User: The target is the acidic phospholipase A2 daboiatoxin A chain from Daboia siamensis: NFFQFAEMIVKMTGKEAVHSYAIYGCYCGWGGQGKPQDATDRCCFVHDCCYGTVNDCNPKMATYSYSFENGDIVCGDNNLCLKTVCECDRAAAICLGQNVNTYDKNYENYAISHCTEESEQC

The starting antibody Fv is: VH: QVQLVQSGAEVKKPGASVKVSCKGSGYTFTSHYIHWVRQAPGQRLEWIGEILPKDGDTKYNQKFKGRVTLTVDISASTAYMELSSLRSEDTAVYYCARIARDETEEEDEDIWGQGTLVTVSS VL: DVVMTQSPLSLPVTPGEPASISCRSSQSLETARFGDLLNWYLQKPGQSPQLLIYGASYRYSGVPDRFSGSGSGTDFTLKISRVEAEDVGVYYCMQYLQGPYTFGQGTKVEIK

In silico complex, binder last:
Amino acid sequence: NFFQFAEMIVKMTGKEAVHSYAIYGCYCGWGGQGKPQDATDRCCFVHDCCYGTVNDCNPKMATYSYSFENGDIVCGDNNLCLKTVCECDRAAAICLGQNVNTYDKNYENYAISHCTEESEQC
Amino acid sequence: QVQLVQSGAEVKKPGASVKVSCKGSGYTFTSHYIHWVRQAPGQRLEWIGEILPKDGDTKYNQKFKGRVTLTVDISASTAYMELSSLRSEDTAVYYCARIARDETEEEDEDIWGQGTLVTVSS
Amino acid sequence: DVVMTQSPLSLPVTPGEPASISCRSSQSLETARFGDLLNWYLQKPGQSPQLLIYGASYRYSGVPDRFSGSGSGTDFTLKISRVEAEDVGVYYCMQYLQGPYTFGQGTKVEIK
Repeated sequence: NFFQFAEMIVKMTGKEAVHSYAIYGCYCGWGGQGKPQDATDRCCFVHDCCYGTVNDCNPKMATYSYSFENGDIVCGDNNLCLKTVCECDRAAAICLGQNVNTYDKNYENYAISHCTEESEQC
Repeated sequence: QVQLVQSGAEVKKPGASVKVSCKGSGYTFTSHYIHWVRQAPGQRLEWIGEILPKDGDTKYNQKFKGRVTLTVDISASTAYMELSSLRSEDTAVYYCARIARDETEEEDEDIWGQGTLVTVSS
Repeated sequence: DVVMTQSPLSLPVTPGEPASISCRSSQSLETARFGDLLNWYLQKPGQSPQLLIYGASYRYSGVPDRFSGSGSGTDFTLKISRVEAEDVGVYYCMQYLQGPYTFGQGTKVEIK
């Protein structure tokens, strides 16, 4: 769910999840369009694509089992849908952490009207 | 225990500047944004801006850009808000605050200073 | 800027009765990943604001369970199931979706 994903982001990036990633670039925010602007934005693009593969539960609201072990995120005992959602969130949090060094403040609260290039496909 | 303690009330003439201090204690000062919010008598709360002490990351409400400067003194665990070219409309109580906005399973802290009355009169 | 509109602006209540405060935003506050970015604050007379509800519906630590938040998108509600004398003050909603963070006009709750 939202809280679980935010916790993963804080742990992996050291940044405040909402302040840093609620609206960023073209894909970190409400639905996405255009081309991902940087590596951080691409993490959100891939995350959107990952959620698109989920059929049997609501990825935004689904509460899954997970833990932090030795600096890693471990998805626990979950049904297939919840496992998929947890793995989507885990992959995105790791991706955001790996790209935190190129995080660009100019993409914070980026207006979707600037996302005018042809939308990239999953 | 987490506290934000502000400097005392100020009386200023139009055209002057005021600098309000906000000393944080009981937490890692460098790791959390300090927000500034004001409230004119009988009016709504108005967000002025924010600063992260660790790197000086700042954002300002455009209404105040050019007149407000947010700074920190890390060694004193103190944030400052300076407002220049004061007008009678700037008469207000000025607050510093940590605003809860990370939606993690661990509750984010929401802590406000006691407020500093700044009165601008001729 | 995101405009926050509260109603009513004045709310006299009888002790023990429910109260309900509406907050509407000029654009949706719902995010894909973090829910609705809306806080409710109470400012008691002569005091600093204190957080009651964060994320539209989650009670902050130490806040009595007579306070509840609901809504999504552009329409939000704060409810007090049984108003007590200590609940007097001005209630504000605040959006933190994007800067500048903006507050509603306030709803003054008072005992009649």

Where do they meet?

Advisor: Every structure and binding effect here comes from computational prediction, not measurement. Numbering is sequential along each chain; binder residues carry VH or VL, and all others are the target's.

In CDR-L1, VL Arg33 reaches His47 and Asp48, while VL Phe34 rests among Ala6, Ile9, Ala17, Val18, Tyr21 and Ala22. In CDR-H3, VH Asp102 hydrogen-bonds to the backbone of Ala17 and Val18.

User: Does affinity improve with tyrosine in place of VH Asp102, plus isoleucine, glutamine and isoleucine in place of VL Ala32, VL Arg33 and VL Phe34?

Advisor: No, predicted affinity drops sharply. The candidate alters all three of those contact points and yields no reliable pose, so no single substitution can be blamed.

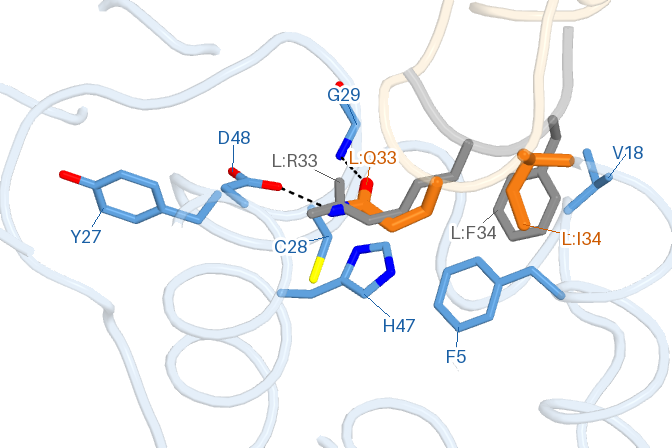
VL Gln33 and VL Ile34 with Val18, His47 and Asp48, showing old side chains gray, new ones orange and target residues blue. In every panel, a dashed line is a polar contact in that particular model; the description keeps to bonds found in a majority of the models.

User: Up, down, or flat: binding with leucine in place of VL Arg33?

Advisor: Slightly down, as modelled. Arginine forms a salt bridge with Asp48 and hydrogen-bonds to His47 and the backbone of Tyr27 and Cys44. Leucine only rests against Cys28, so those polar contacts seem helpful but dispensable.

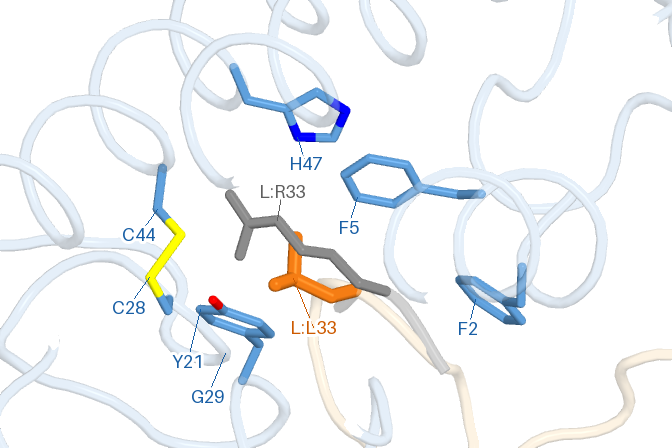
VL Leu33 with Cys28, Cys44 and His47.

User: Is phenylalanine in place of VL Tyr58 a gain-of-affinity substitution?

Advisor: No, predicted affinity is about unchanged. This CDR-L2 ring still meets Phe3 and adds Phe2, suggesting the hydroxyl matters little.

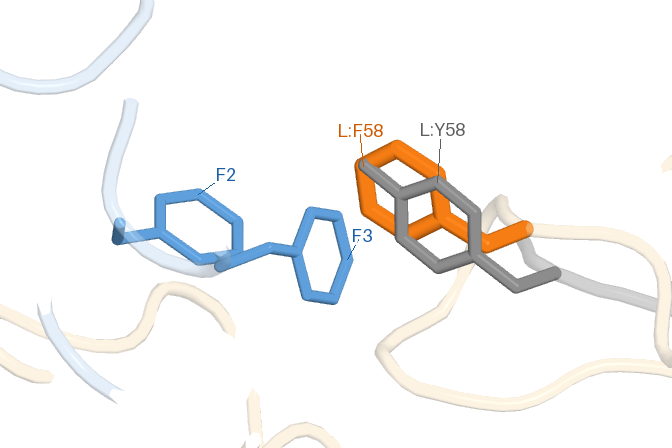
VL Phe58 with Phe2 and Phe3.

User: What would you anticipate from glutamine, glutamate and serine in place of VH Arg101, VH Asp102 and VH Thr104, plus asparagine in place of VL Tyr58?

Advisor: A large decline in predicted binding. The original residues engage Glu16 through His19, Glu7 and Phe3. The new pose is too uncertain to show which loss matters.

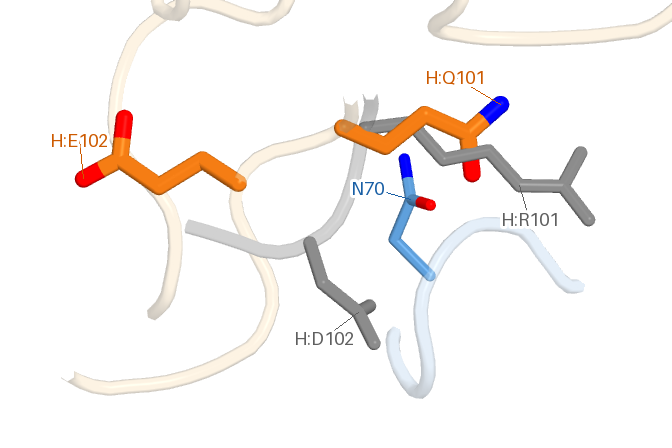
VH Glu102 and VH Gln101 with Asn70, the old binder overlaid on the new pose.

User: Tell me whether aspartate in place of VH Ala100 improves affinity.

Advisor: Yes, predicted affinity improves, making this the best design so far. The contacts don't explain it: the CDR-H3 alanine has no stable partner, aspartate brings negative charge near Glu16, and VH Arg101 loses its salt bridge to that glutamate.

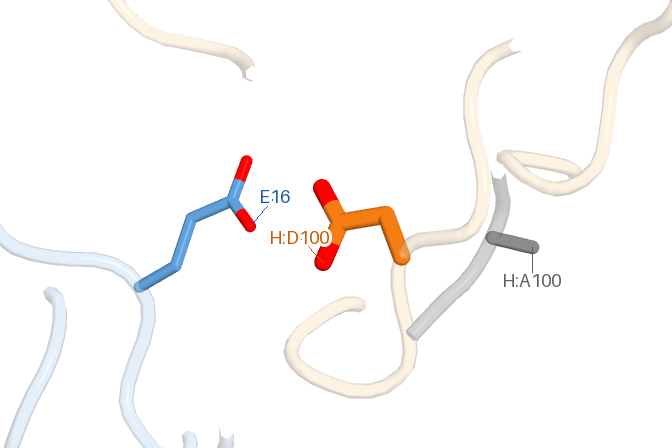
VH Asp100 with Glu16.

User: Up, down, or flat: isoleucine in place of VH Asp102, with serine and methionine in place of VL Ala32 and VL Phe34?

Advisor: Far down in the prediction. Isoleucine cannot make aspartate's hydrogen bonds to the Ala17 and Val18 backbone. Methionine reaches Phe2 but gives up the ring's contacts with Ala6, Ile9 and Val18. These losses probably outweigh serine's extra bond to Gly29.

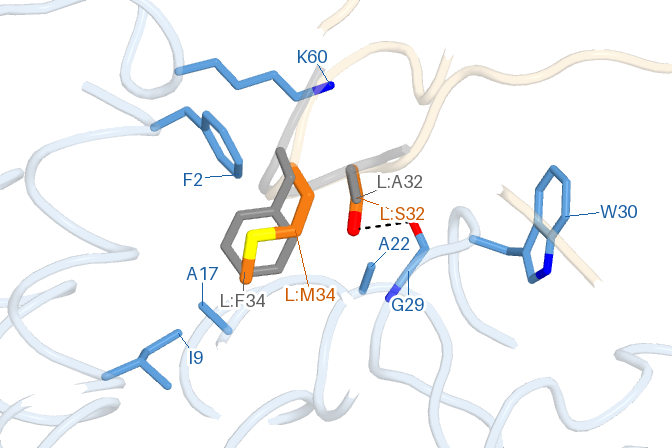
VL Met34 and VL Ser32 with Phe2, Ile9, Ala17 and Gly29.

User: Is there an affinity gain from glutamate and threonine in place of VH Lys54 and VH Arg101, with glutamine and lysine in place of VL Ala32 and VL Arg33?

Advisor: Yes, a slight predicted gain, and all four carry forward. VL Gln32 keeps alanine's backbone bond to Gly29, lies along Gly29 through Gly31 and hydrogen-bonds to Lys60. VL Lys33 retains the Asp48 salt bridge but loses arginine's bonds to the target backbone. VH Thr101 still meets Val18, and VH Glu54 has no lasting contact. Glutamine's reach may help, though its effect isn't isolated.

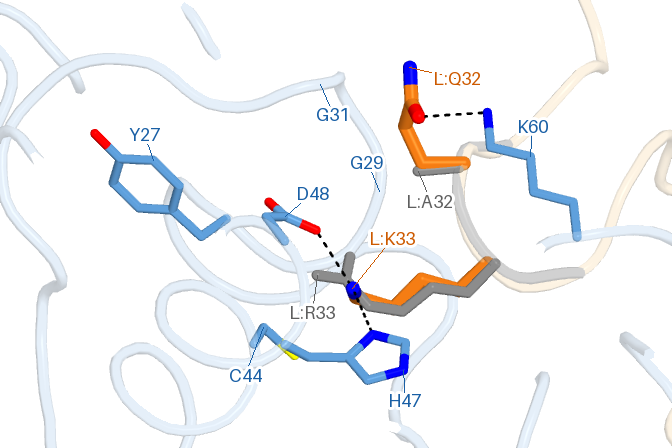
VL Lys33 and VL Gln32 with Gly29, His47, Asp48 and Lys60.

User: What would you expect from serine in place of VH Glu105, with asparagine and phenylalanine in place of VL Asp36 and VL Tyr101?

Advisor: Essentially no change in modelled binding. VL Tyr101 only grazes His19, and the other old and new residues make no consistent contact.

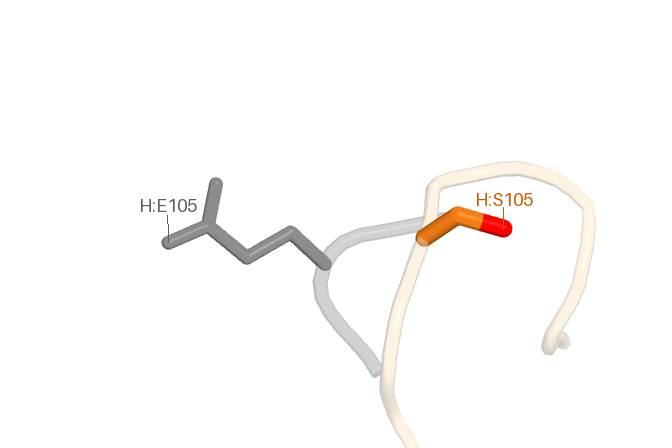
VH Ser105, with no target residue near enough to draw.

User: Does affinity improve with aspartate, tyrosine and aspartate in place of VH Thr101, VH Glu103 and VH Glu109, plus glutamate in place of VL Gln32?

Advisor: No, predicted affinity drops slightly. VL Glu32 forms a salt bridge with Lys60, and VH Asp101 bonds to the His19 backbone. However, VH Asp100 and VH Asp101 now both sit near Glu16, where repulsion may offset those gains. The other two positions stay unengaged.

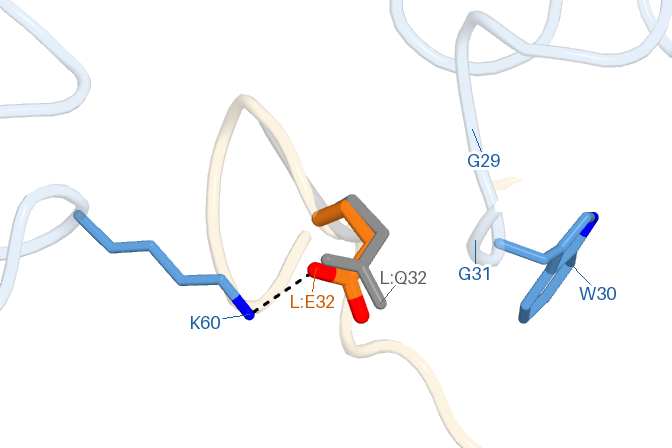
VL Glu32 with Gly29, Trp30, Gly31 and Lys60.

User: Up, down, or flat: phenylalanine and serine in place of VH Glu103 and VH Asp108, with tyrosine in place of VL Lys33?

Advisor: Up, as computed, and this candidate becomes the best design so far. VL Tyr33 fits against Phe5, Cys28, Cys44 and His47, trading lysine's salt bridge for hydrogen bonds to Asp48 and the Cys44 backbone. VH Phe103 meets Phe3, where glutamate had no partner, while VH position 108 remains out of contact. Either ring could contribute by covering nonpolar surface.

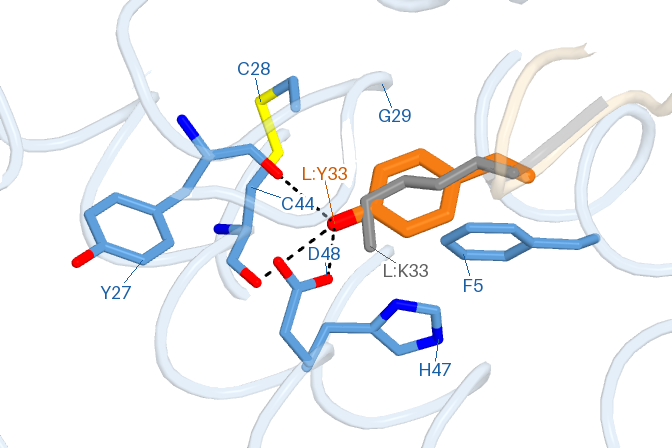
VL Tyr33 with Phe5, Cys28, Cys44, His47 and Asp48.

User: Is asparagine in place of VL Gln32 a gain-of-affinity substitution?

Advisor: No, predicted affinity is about steady. Both amides keep the backbone bond to Gly29. The shorter one exchanges bonds to Gly31 and Asp48 for one to Lys60, apparently an even trade.

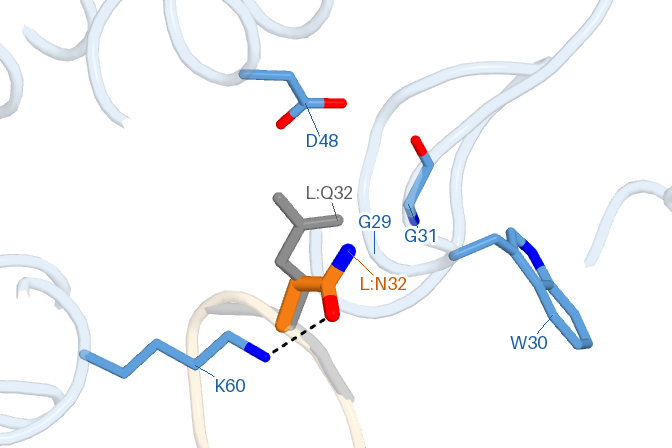
VL Asn32 with Gly29, Gly31, Asp48 and Lys60.

User: What would you anticipate from leucine in place of VL Tyr58?

Advisor: A decline in predicted binding. Leucine still touches Phe3, but VH Phe103 no longer does. A flat ring probably supports this aromatic cluster better than a branched side chain.

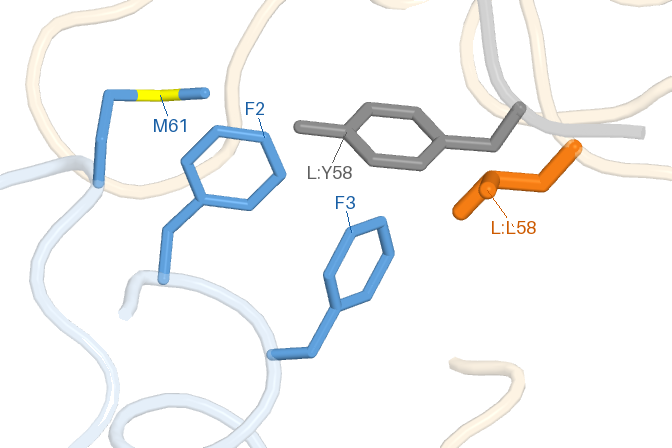
VL Leu58 with Phe2, Phe3 and Met61.

User: Tell me whether affinity improves with tyrosine and valine in place of VH Asp57 and VH Thr104, plus isoleucine and methionine in place of VL Phe34 and VL Gly35.

Advisor: No, predicted affinity falls steeply, with no dependable pose. The candidate removes the aspartate that pairs with Lys105 and the ring beside Ile9, and adds bulk where glycine brushes Phe2. Any of the four substitutions could contribute.

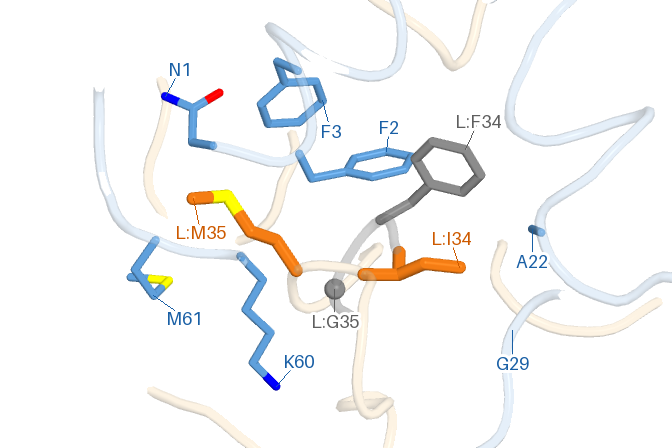
VL Ile34 and VL Met35 with Phe2, Phe3 and Ala22.

User: Up, down, or flat: leucine and serine in place of VH Tyr33 and VH Asp102, with leucine in place of VL Tyr58?

Advisor: Far down, as modelled. Serine only skims Ala6 and Ala17, losing aspartate's bonds to the target backbone. VH Leu33 keeps His19 but loses Glu16. VL Leu58 is unfavorable alone, and these losses probably deepen the decline.

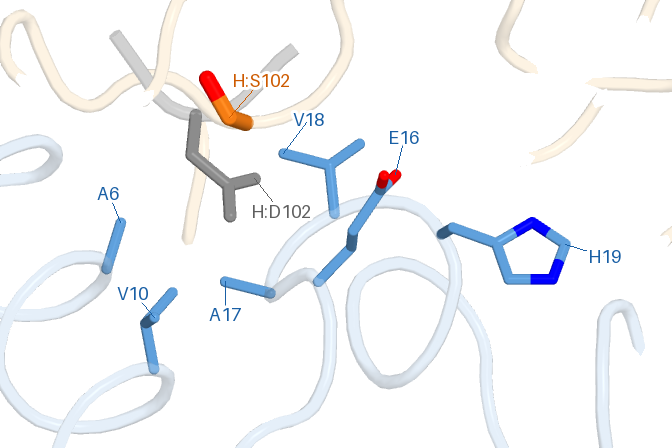
VH Ser102 with Ala6, Glu16, Ala17 and Val18.

User: Is there an affinity gain from tyrosines in place of VH Glu50 and VH Glu106, with valine and arginine in place of VL Thr31 and VL Gln32?

Advisor: No, predicted affinity is reduced. VH Tyr50 preserves the bond to His19, and VL Val31 stays peripheral. Likelier causes are VH Tyr106 losing the Lys11 salt bridge and VL Arg32 losing the bonds to Gly29 and Asp48.

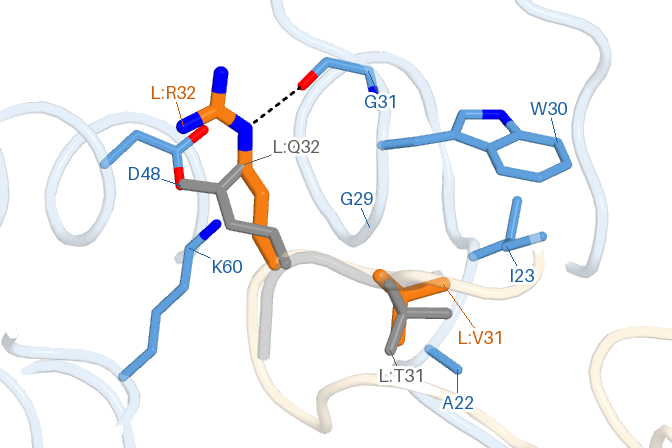
VL Arg32 and VL Val31 with Ile23, Gly29, Gly31 and Asp48.

User: Which design is best overall?

Advisor: It carries VH Glu54, VH Asp100, VH Thr101, VH Phe103, VH Ser108, VL Gln32 and VL Tyr33, and is predicted to bind far better than the start: VH: QVQLVQSGAEVKKPGASVKVSCKGSGYTFTSHYIHWVRQAPGQRLEWIGEILPEDGDTKYNQKFKGRVTLTVDISASTAYMELSSLRSEDTAVYYCARIDTDFTEEESEDIWGQGTLVTVSS VL: DVVMTQSPLSLPVTPGEPASISCRSSQSLETQYFGDLLNWYLQKPGQSPQLLIYGASYRYSGVPDRFSGSGSGTDFTLKISRVEAEDVGVYYCMQYLQGPYTFGQGTKVEIK

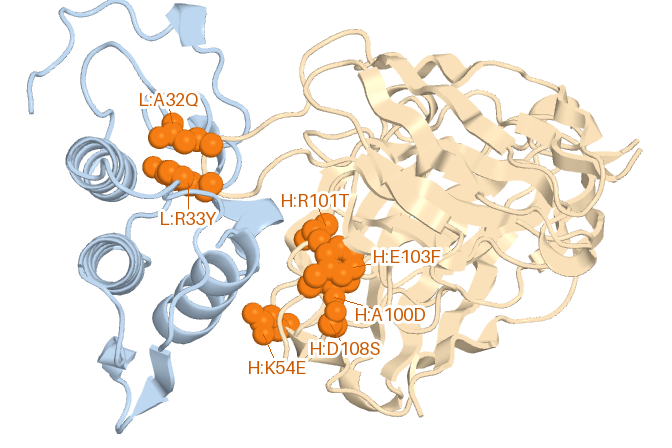
The final complex, target pale blue and binder pale orange, with substituted side chains as orange spheres.

User: What does this target want from a binder?

Advisor: The predictions favor aromatic packing supported by hydrogen bonds: VL Tyr33 beside His47 and Asp48, VL Phe34 in the nonpolar patch around Ile9 and Val18, and rings at VL position 58 and VH position 103 against Phe3. They also favor VH Asp102 bonding to the Ala17 and Val18 backbone, an amide at VL position 32 and, for unclear reasons, VH Asp100.

They argue against leucine at VL position 58, and possibly against another acid at VH position 101. Every candidate replacing VH Asp102 or VL Phe34 is predicted to bind far worse, so both are worth keeping, although neither is changed alone.